# Covering a Greasy Helical Site Ringed with Charge

The target is a phage protein, and the site in question is built entirely from helices. Leucines, isoleucines, methionines and Phe79 give it a broad greasy surface. Acidic residues (Glu40, Asp47, Glu50, Asp69, Asp83) are scattered among them, with a few basic ones such as Arg65 and Lys76. A binder must bury the greasy part without stranding a charge there, and must meet the charged parts with something compatible. The binder here is a minibinder of 71 residues: two helices joined by a short loop.

Target sequence: MTDTTKSTKTKPEQPRTVLLSPKQLEGLGDELTGIMNSLEMNNIVLDGPEFAMGKDSTVALWMMRKYIDTAYSQNKKLFKKLDEIAFLLLNNDNARELEALKHDK

Starting binder sequence: MSKKKDEEEEEEEELIELDRELKYIIKALREADKEIKNGKFDPGSIEKVNFLFKMMIDGMKEYIEALIKLL

Structure prediction before any mutation:
């Protein structure tokens, strides 16, 4: 009887290697670009509370609270998505190796 | 030659380091969020939190750029 071994963490010894087609890779690239645009928008929004600091720190606190309440959760989701993409790309043992075995011309 | 394999290992190590840095920033932001909600956040801390968010954004951009190299 084996305890819950964490050996299922990485490659589960299955032949299902992550294989990403060129179209799937292009889609991941588009997704990364979209995330970068979202980050740029968040960066611009940060100018709001920074500007308010020069006028009224009470207003700046309220603006920062609203920003953090939304942006903190959103940024965590974006980072989690980046982590998922990293897993796919780092484990992409790809069709090239499979193609070489099958494509024998 | 064998240089290509070393470059891939260095890129993976870079991603691991960025992941660690981003996790530290996220923890710092979580603490700031708690202080704001508990009414213990002063105006001087706004600049620190703003900077932390900018660091998080920059770090995620670097992470994305590293991922693009793996495409």
């Amino acid at each position: 009887m084996t305890d819950t071994t964490k050996s299922t963490k990485t490659k589960p010894e299955q032949p299902r290697t992550v294989l990403l087609s060129p179209k799937q890779l292009e889609g991941l690239g588009d997704e990364l670009t979209g995330i970068m645009n979202s980050l740029e928008m968040n960066n611009i929004v940060l100018d709001g509370p920074e500007f308010a600091m020069g006028k009224d720190s009470t207003v700046a606190l309220w603006m920062m609270r609203k920003y953090i309440d939304t942006a903190y959760s959103q940024n965590k989701k974006l980072f989690k998505k980046l982590d998922e993409i990293a897993f796919l790309l780092l484990n992409n043992d790809n069709a090239r190796e499979l193609e070489a075995l099958k494509h024998d011309k | 030659m064998s240089k290509k394999k070393d470059e891939e290992e260095e890129e993976e190590e870079e991603l691991i380091e960025l992941d660690r840095e981003l996790k530290y920033i996220i923890k710092a932001l979580r603490e700031a969020d708690k202080e704001i909600k508990n009414g213990k956040f002063d105006p001087g801390s706004i600049e620190k939190v703003n900077f932390l968010f900018k660091m998080m954004i920059d770090g995620m951009k670097e992470y994305i750029e590293a991922l693009i190299k793996l495409l």

Nothing here was measured in a laboratory: the structures and the effects on binding are all computational predictions. Each design below is compared with the working design, meaning the best one so far, which is replaced only when a variant is predicted to bind better.

## The loop between the helices

Q: In the starting design, the binder's Phe41 sits in the loop and packs on the target's Leu61, while its neighbor Asp42 only grazes that residue. Will Phe41Met + Asp42Asn let the binder engage the target more strongly?

A: No, about as strongly, by prediction; the working design stays. Met41 still packs on Leu61, and Asn42 has no steady contact. Elsewhere, the binder's Tyr63 gains a hydrogen bond to Asp83. Methionine is also greasy and flexible, which probably explains why it can stand in for phenylalanine here.

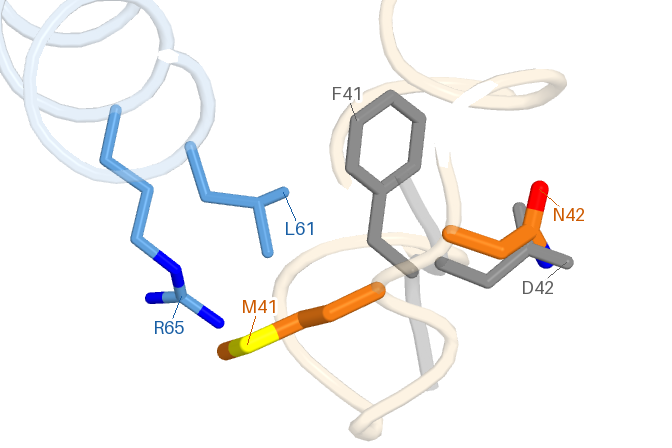
Close-up of Phe41Met + Asp42Asn with the target's Leu61 and Arg65; the old side chains are gray, the new ones orange and the target's residues blue. Only one of the repeated predictions is pictured each time, with dashes for its possible hydrogen bonds; the text goes by what most predictions agree on, which may be fewer bonds.

## Helix 1 beside Asp83 and Leu90, helix 2 beside Ile68

Q: Leu15, on the binder's helix 1, packs on the target's Leu90. Phe53, on helix 2, packs on Leu46, Tyr67, Ile68, Ala71 and Tyr72. Does Leu15Glu + Phe53Ile weaken the predicted binding?

A: Yes, by a large margin in the computed ranking, so the working design stays. The model no longer places either new residue reliably against the target, so there are no new contacts to read. A charged glutamate facing a leucine is a likely contributor, but this pair alone cannot divide the blame.

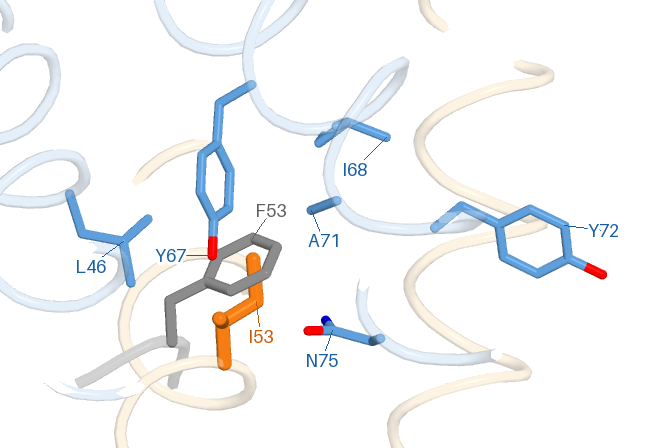
Close-up of Phe53Ile with the target's Leu46, Tyr67, Ile68, Ala71, Tyr72 and Asn75.

Q: Asp19, on helix 1, lies close to the target's Asp83, negative beside negative. Val49, on helix 2, packs on Met64 and Ile68. Is the Asp19Gly + Val49Ala variant worth synthesizing if my goal is tighter predicted binding?

A: Yes, likely worth it: it is predicted to bind better, and it becomes the working design. Gly19 just brushes Phe79 and Ala49 just brushes Ile68, but Leu15 now reaches Ala86, and Met56 and Tyr63 reach Phe79. Lys61 loses a salt bridge with Glu40, and Leu70 loses Leu90. Relief of the repulsion at Asp83 is a plausible reason, though the share due to Val49Ala is unknown.

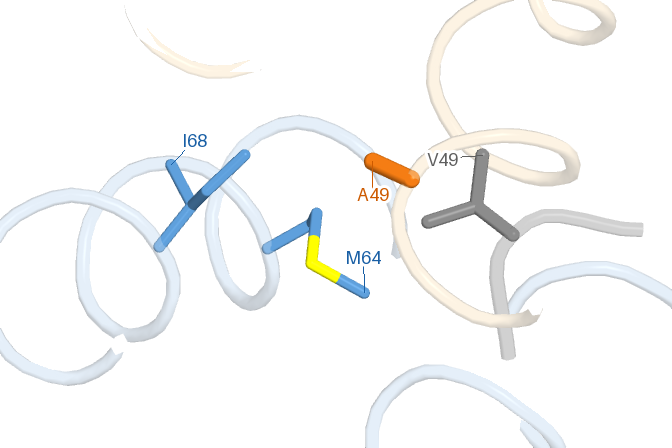
Close-up of Val49Ala with the target's Met64 and Ile68.

## The far half of helix 2

Q: Lys61 packs on the target's Met36 and Leu39. Ile64, one turn further along helix 2, packs on Leu32, Ile35, Met36 and Leu82. Describe how the Lys61Phe + Ile64Tyr variant binds the target compared with the working design.

A: It is predicted to bind far more weakly, and the working design stays. Phe61 keeps Met36 and Leu39 and adds Glu40, but Tyr64 keeps only Leu32 and Met36. Contacts also disappear elsewhere, including Phe53 with Ala71 and Met56 with Phe79. Two bulky aromatic rings may be more than this stretch can hold; which one matters more is not settled.

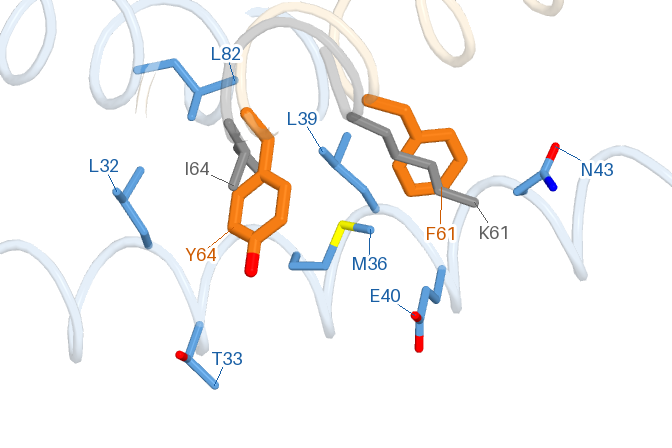
Close-up of Lys61Phe + Ile64Tyr with the target's Leu32, Thr33, Met36, Leu39, Glu40, Asn43 and Leu82.

Q: Now shrink instead. Leu29, on helix 1, packs on the target's Tyr72, and Ile64 has the same four partners as before. Might the Leu29Ala + Ile64Thr variant be expected to bind the target more poorly?

A: No; binding should be similar, and the working design stays. Ala29 still touches Tyr72, and Thr64 gives up only Ile35. Glu65 now packs on Met36 and Ile68 on Leu32, while Met56 loses Phe79. Threonine is small and uncharged, so it can probably sit among greasy neighbors at little cost.

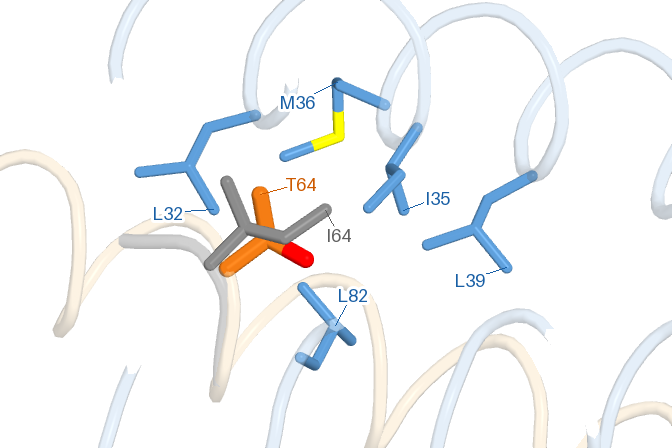
Close-up of Ile64Thr with the target's Leu32, Ile35, Met36, Leu39 and Leu82.

## The middle of helix 2 and the charged edge of helix 1

Q: Lys23, on helix 1, grazes the target's Phe79. Phe53 packs on Leu46, Tyr67, Ile68, Ala71, Tyr72 and Asn75. Predict the consequence of Lys23Arg + Phe53Gly for target engagement.

A: Probably weaker engagement, so the working design stays. Arg23 does well on paper, packing on Phe79 and forming a salt bridge with Asp83. Gly53, however, barely meets Leu46 and loses the other five partners. Glycine has no side chain to fill the space, and that is the likelier cause of the loss.

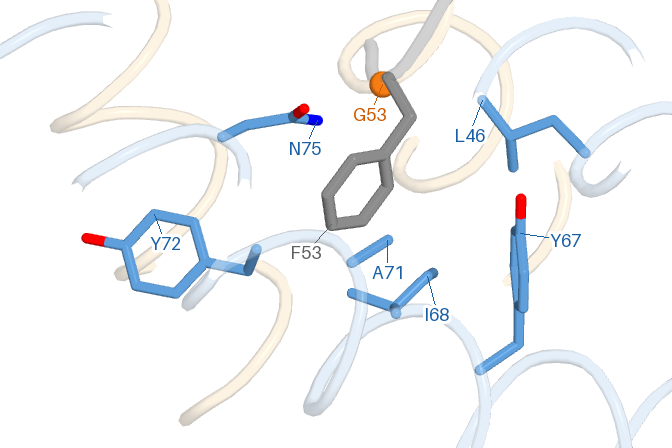
Close-up of Phe53Gly with the target's Leu46, Tyr67, Ile68, Ala71, Tyr72 and Asn75.

Q: Glu8, near the start of helix 1, has no steady target contact. Lys37, near the end of that helix, forms a salt bridge with the target's Asp69. Will Glu8Asp + Lys37Asp let the binder engage the target more strongly?

A: No, less strongly, according to the prediction; the working design stays. Asp8 remains out of contact, while Asp37 now places a negative charge near Asp69. Among other shifts, Ile36 loses Ile68. Swapping an attraction for a repulsion is the probable reason, since position 8 touches nothing before or after.

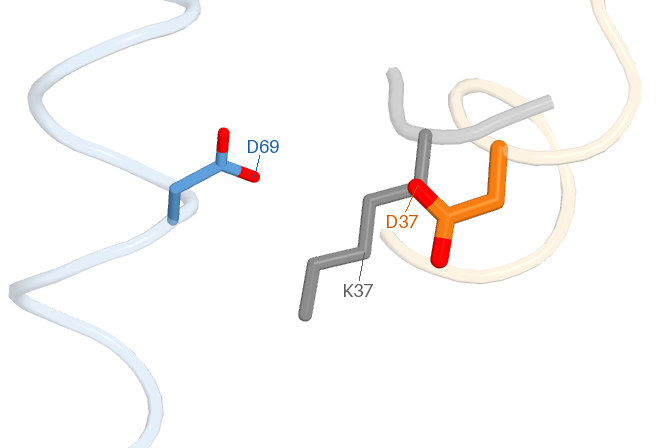
Close-up of Lys37Asp with the target's Asp69.

Q: Phe41 now packs on the target's Leu61 and Arg65. Tyr63, on helix 2, packs on Phe79 and Leu82 and hydrogen-bonds to Asp83. Does Phe41Tyr + Tyr63Trp weaken the predicted binding?

A: Yes, it is predicted to, and the working design stays. Tyr41 keeps Leu61 but not Arg65. Trp63 packs more widely, on Phe79, Leu82, Asp83 and Ala86, yet the hydrogen bond to Asp83 is gone. That lost polar partner may outweigh the extra packing, but the two mutations cannot be separated.

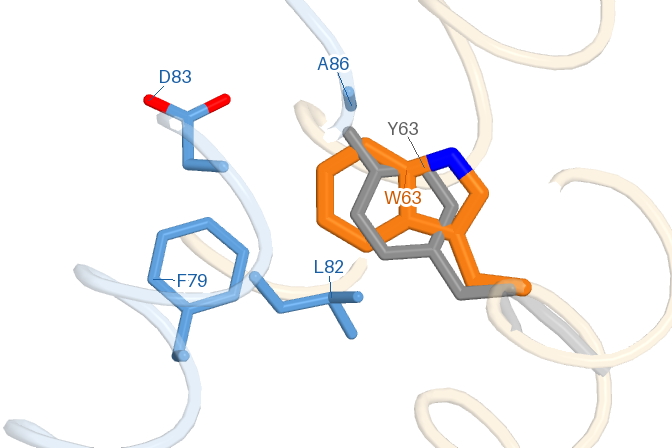
Close-up of Tyr63Trp with the target's Phe79, Leu82, Asp83 and Ala86.

## Positions 60 and 61, with helix 1 alongside

Q: Met60 reaches five target residues: Leu39, Asn75, Leu78, Phe79 and Leu82. Its neighbor Lys61 packs on Met36 and Leu39. Is the Met60Val + Lys61Val variant worth synthesizing if my goal is tighter predicted binding?

A: No, it is predicted to bind less well, and the working design stays. Both valines are left with Leu39 alone. Asn50 gains a hydrogen bond to the backbone of Leu46, but Leu22 loses Phe79 and Leu29 loses Tyr72. Valine is much shorter than methionine, which likely accounts for most of Met60's lost reach.

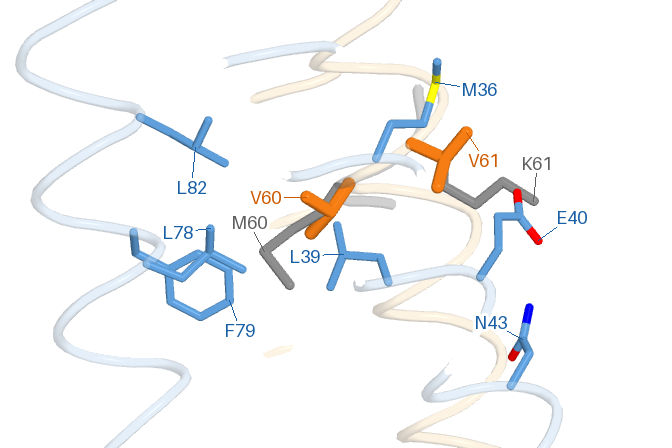
Close-up of Met60Val + Lys61Val with the target's Met36, Leu39, Glu40, Asn43, Leu78, Phe79 and Leu82.

Q: Asp33, on helix 1, packs on the target's Tyr72 but lies near the like-charged Asp69. Lys61 packs on Met36 and Leu39. Describe how the Asp33Lys + Lys61Ile variant binds the target compared with the working design.

A: It is expected to bind just as the working design does, so that design stays. Lys33 forms a salt bridge with Asp69 and packs on Ile68, Asp69 and Tyr72; Ile61 keeps both of Lys61's partners. The contacts look improved, and they do not explain why the prediction fails to rise.

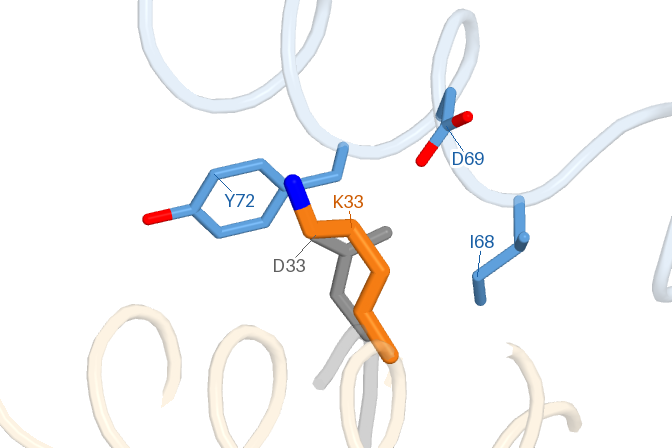
Close-up of Asp33Lys with the target's Ile68, Asp69 and Tyr72.

Q: Lys4, in the binder's leading tail, has no steady target contact. Leu15 packs on the target's Ala86 and Leu90. Might the Lys4Ala + Leu15Glu variant be expected to bind the target more poorly?

A: Yes, much poorer binding is expected, and the working design stays. Ala4 still touches nothing, and Glu15 loses both partners. Glu12 also loses Leu90, although Lys61 regains its salt bridge with Glu40. With position 4 out of contact, the likely culprit is a charge placed where the target offers only greasy surface.

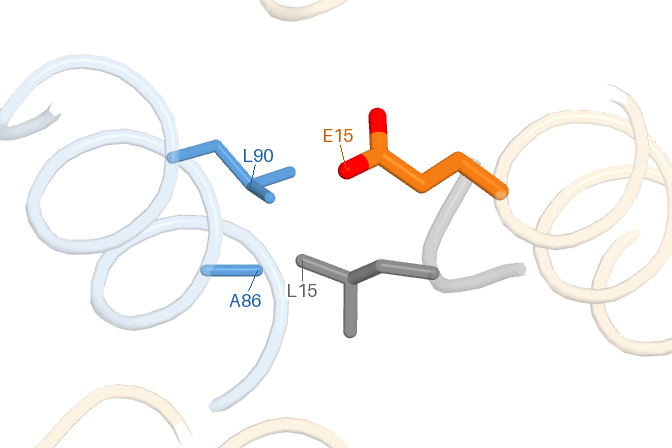
Close-up of Leu15Glu with the target's Ala86 and Leu90.

Q: Phe53 still has its six partners. Next to it, Lys54 packs on the target's Leu46 and forms salt bridges with Asp47 and Glu50. Predict the consequence of Phe53Leu + Lys54Leu for target engagement.

A: Probably no change in engagement; the working design stays. Leu53 gives up Tyr72 and Asn75 but picks up Met64, and Leu54 keeps Leu46 without the salt bridges. Leucine is large and greasy enough, it seems, to hold most of the pocket at 53.

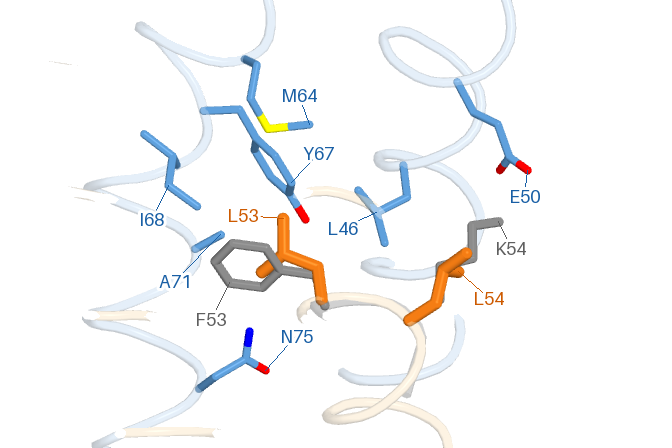
Close-up of Phe53Leu + Lys54Leu with the target's Leu46, Glu50, Met64, Tyr67, Ile68, Ala71 and Asn75.

Q: Lys4 is free of the target, and Lys61 packs on Met36 and Leu39. Will Lys4Thr + Lys61Ile let the binder engage the target more strongly?

A: No, about as strongly, by prediction, so the working design stays. Thr4 touches nothing, and Ile61 keeps both partners. Asn50 gains a hydrogen bond to the backbone of Leu46, while Ile26 loses Phe79. Lysine's contacts here are packing ones, which a greasy isoleucine can plausibly supply too.

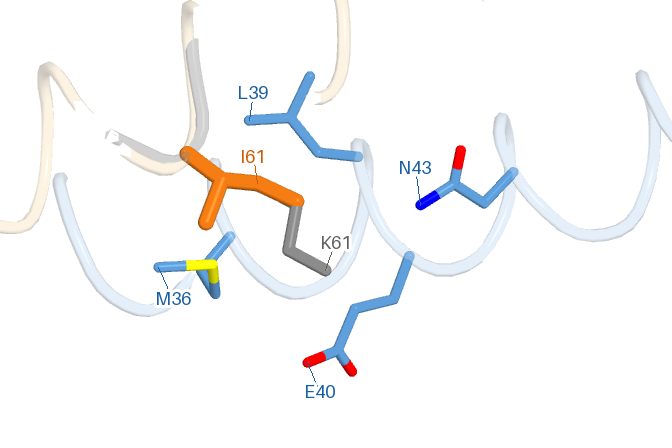
Close-up of Lys61Ile with the target's Met36, Leu39, Glu40 and Asn43.

## Both ends of the interface

Q: Ile64 packs on the target's Leu32, Ile35, Met36 and Leu82, while Ile68, one turn on, just grazes Leu32. Does Ile64Lys + Ile68Leu weaken the predicted binding?

A: Yes, severely, in the computed ranking; the working design stays. The binder is modelled in a different pose, with Lys64 merely brushing Tyr72 and Leu68 making no steady contact. A positive charge is a poor match for four greasy partners, which probably makes Ile64Lys the main problem.

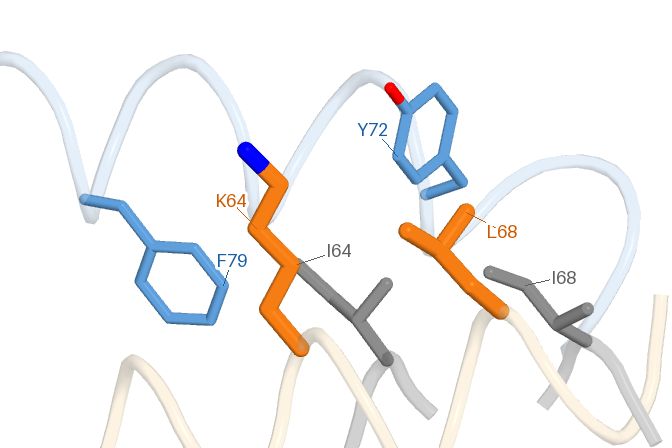
Close-up of Ile64Lys + Ile68Leu with the target's Tyr72 and Phe79, the old binder laid onto the new pose.

Q: Glu12, on helix 1, packs on the target's Leu90, and Glu47, early in helix 2, lightly touches Met53. Is the Glu12Ile + Glu47Ser variant worth synthesizing if my goal is tighter predicted binding?

A: No, weaker binding is predicted, and the working design stays. Ile12 still packs on Leu90, and Ser47 still lightly touches Met53. Leu15 loses Ala86, but it also did so in the Phe53Leu + Lys54Leu design, with no predicted penalty. The contacts do not explain this result.

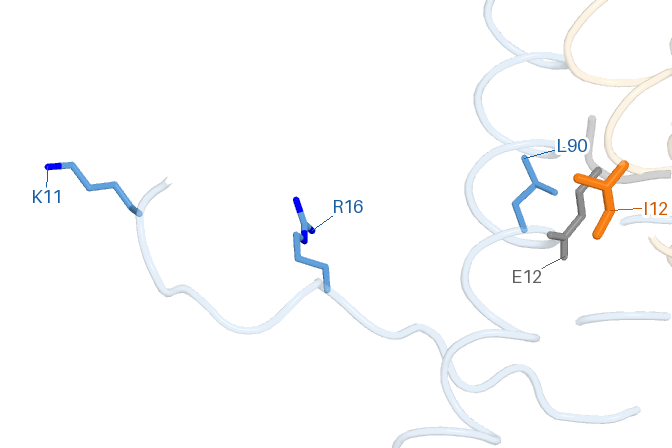
Close-up of Glu12Ile with the target's Lys11, Arg16 and Leu90.

Q: Asn50, on helix 2, packs on the target's Met64, and Lys61 packs on Met36 and Leu39. Describe how the Asn50Ile + Lys61Ile variant binds the target compared with the working design.

A: It is predicted to bind more tightly, and it becomes the working design. Ile50 packs on Pro49, Glu50 and Met64, while Ile61 keeps only Leu39. Ile26 trades Phe79 for Tyr72 and Asn75, and Pro43 reaches Ser57. Because Lys61Ile brought no predicted gain in two other pairs, the greasier residue at 50 is the likelier source.

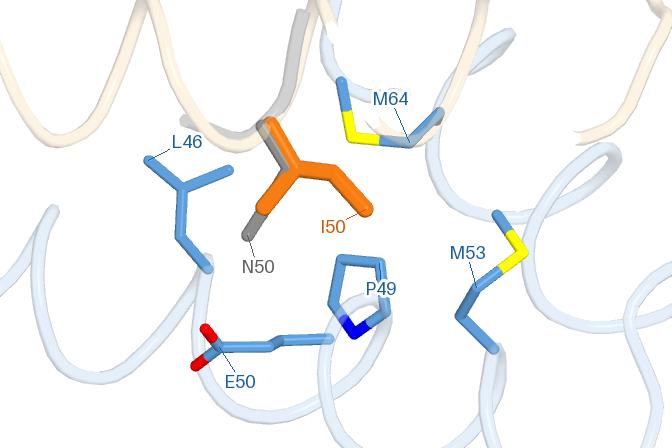
Close-up of Asn50Ile with the target's Leu46, Pro49, Glu50, Met53 and Met64.

Q: Lys54 packs on the target's Leu46 and Glu50 and forms salt bridges with Asp47 and Glu50. Ile68 grazes Leu32. Might the Lys54Arg + Ile68Leu variant be expected to bind the target more poorly?

A: No; binding should be similar, and the working design stays. Arg54 keeps both salt bridges and adds hydrogen bonds to Asn43, at its side chain and its backbone. Leu68 packs on Leu32, and Leu71 reaches Leu28. Arginine preserves lysine's charge, which fits an unchanged result; why the added contacts bring no gain is unclear.

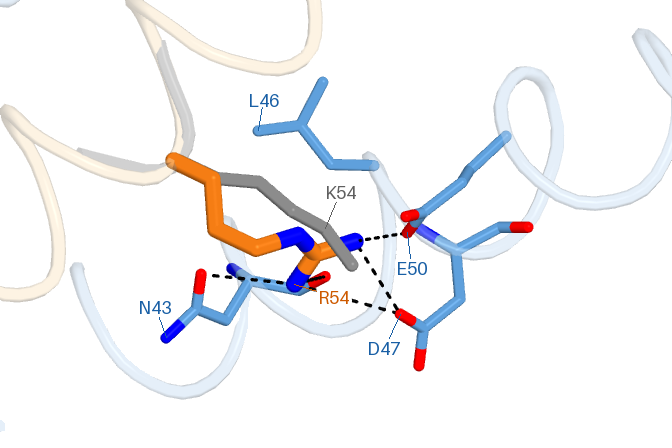
Close-up of Lys54Arg with the target's Asn43, Leu46, Asp47 and Glu50.

## The complete interface

The best design overall is the starting binder with Asp19Gly + Val49Ala + Asn50Ile + Lys61Ile. It is predicted to bind better than the start, and its modelled interface is confident.

Final binder sequence: MSKKKDEEEEEEEELIELGRELKYIIKALREADKEIKNGKFDPGSIEKAIFLFKMMIDGMIEYIEALIKLL

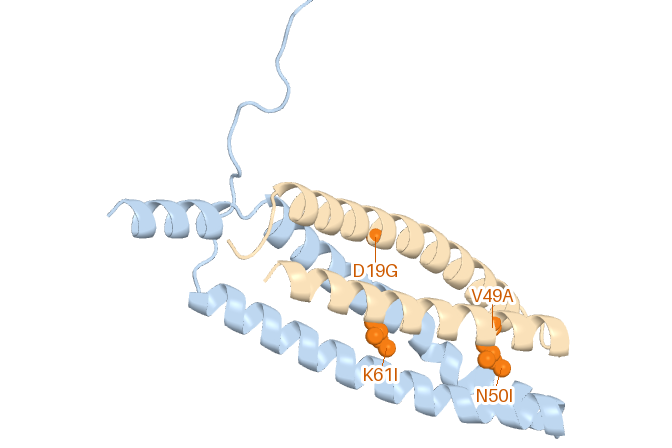
The whole final complex, with the target pale blue, the binder pale orange and the side chains that differ from the start shown as orange spheres.

## What this target wants from a binder

The predictions favor a continuous greasy face on both helices. At Leu15, facing Ala86 and Leu90, keep a greasy residue: both designs with glutamate there fall far behind. At position 53, a large greasy side chain suits the pocket around Ile68 and Ala71. Phenylalanine and leucine both serve, while glycine appears in a design predicted to be weaker. At 64, isoleucine works and small threonine is tolerated, but lysine looks very costly, and tyrosine appears only in a poorly ranked pair. Met60's long reach also seems worth keeping, although valine there was tried only alongside Lys61Val.

Position 50 probably rewards isoleucine, close to Pro49 and Met64. Position 61 accepts lysine or isoleucine; phenylalanine and valine there occur only in pairs predicted to be weaker.

Charge matters by location. Near Asp69, Lys37 should stay positive. Near Asp83, it is probably wise to avoid a negative charge at 19, and to keep Tyr63, whose hydrogen bond goes missing in a design predicted to be weaker. Yet charge matching alone promises little: Asp33Lys gains a salt bridge with no predicted benefit, and position 54 tolerates lysine, arginine and, beside Phe53Leu, even leucine. Glu12 is best left alone for now, for reasons the contacts do not reveal.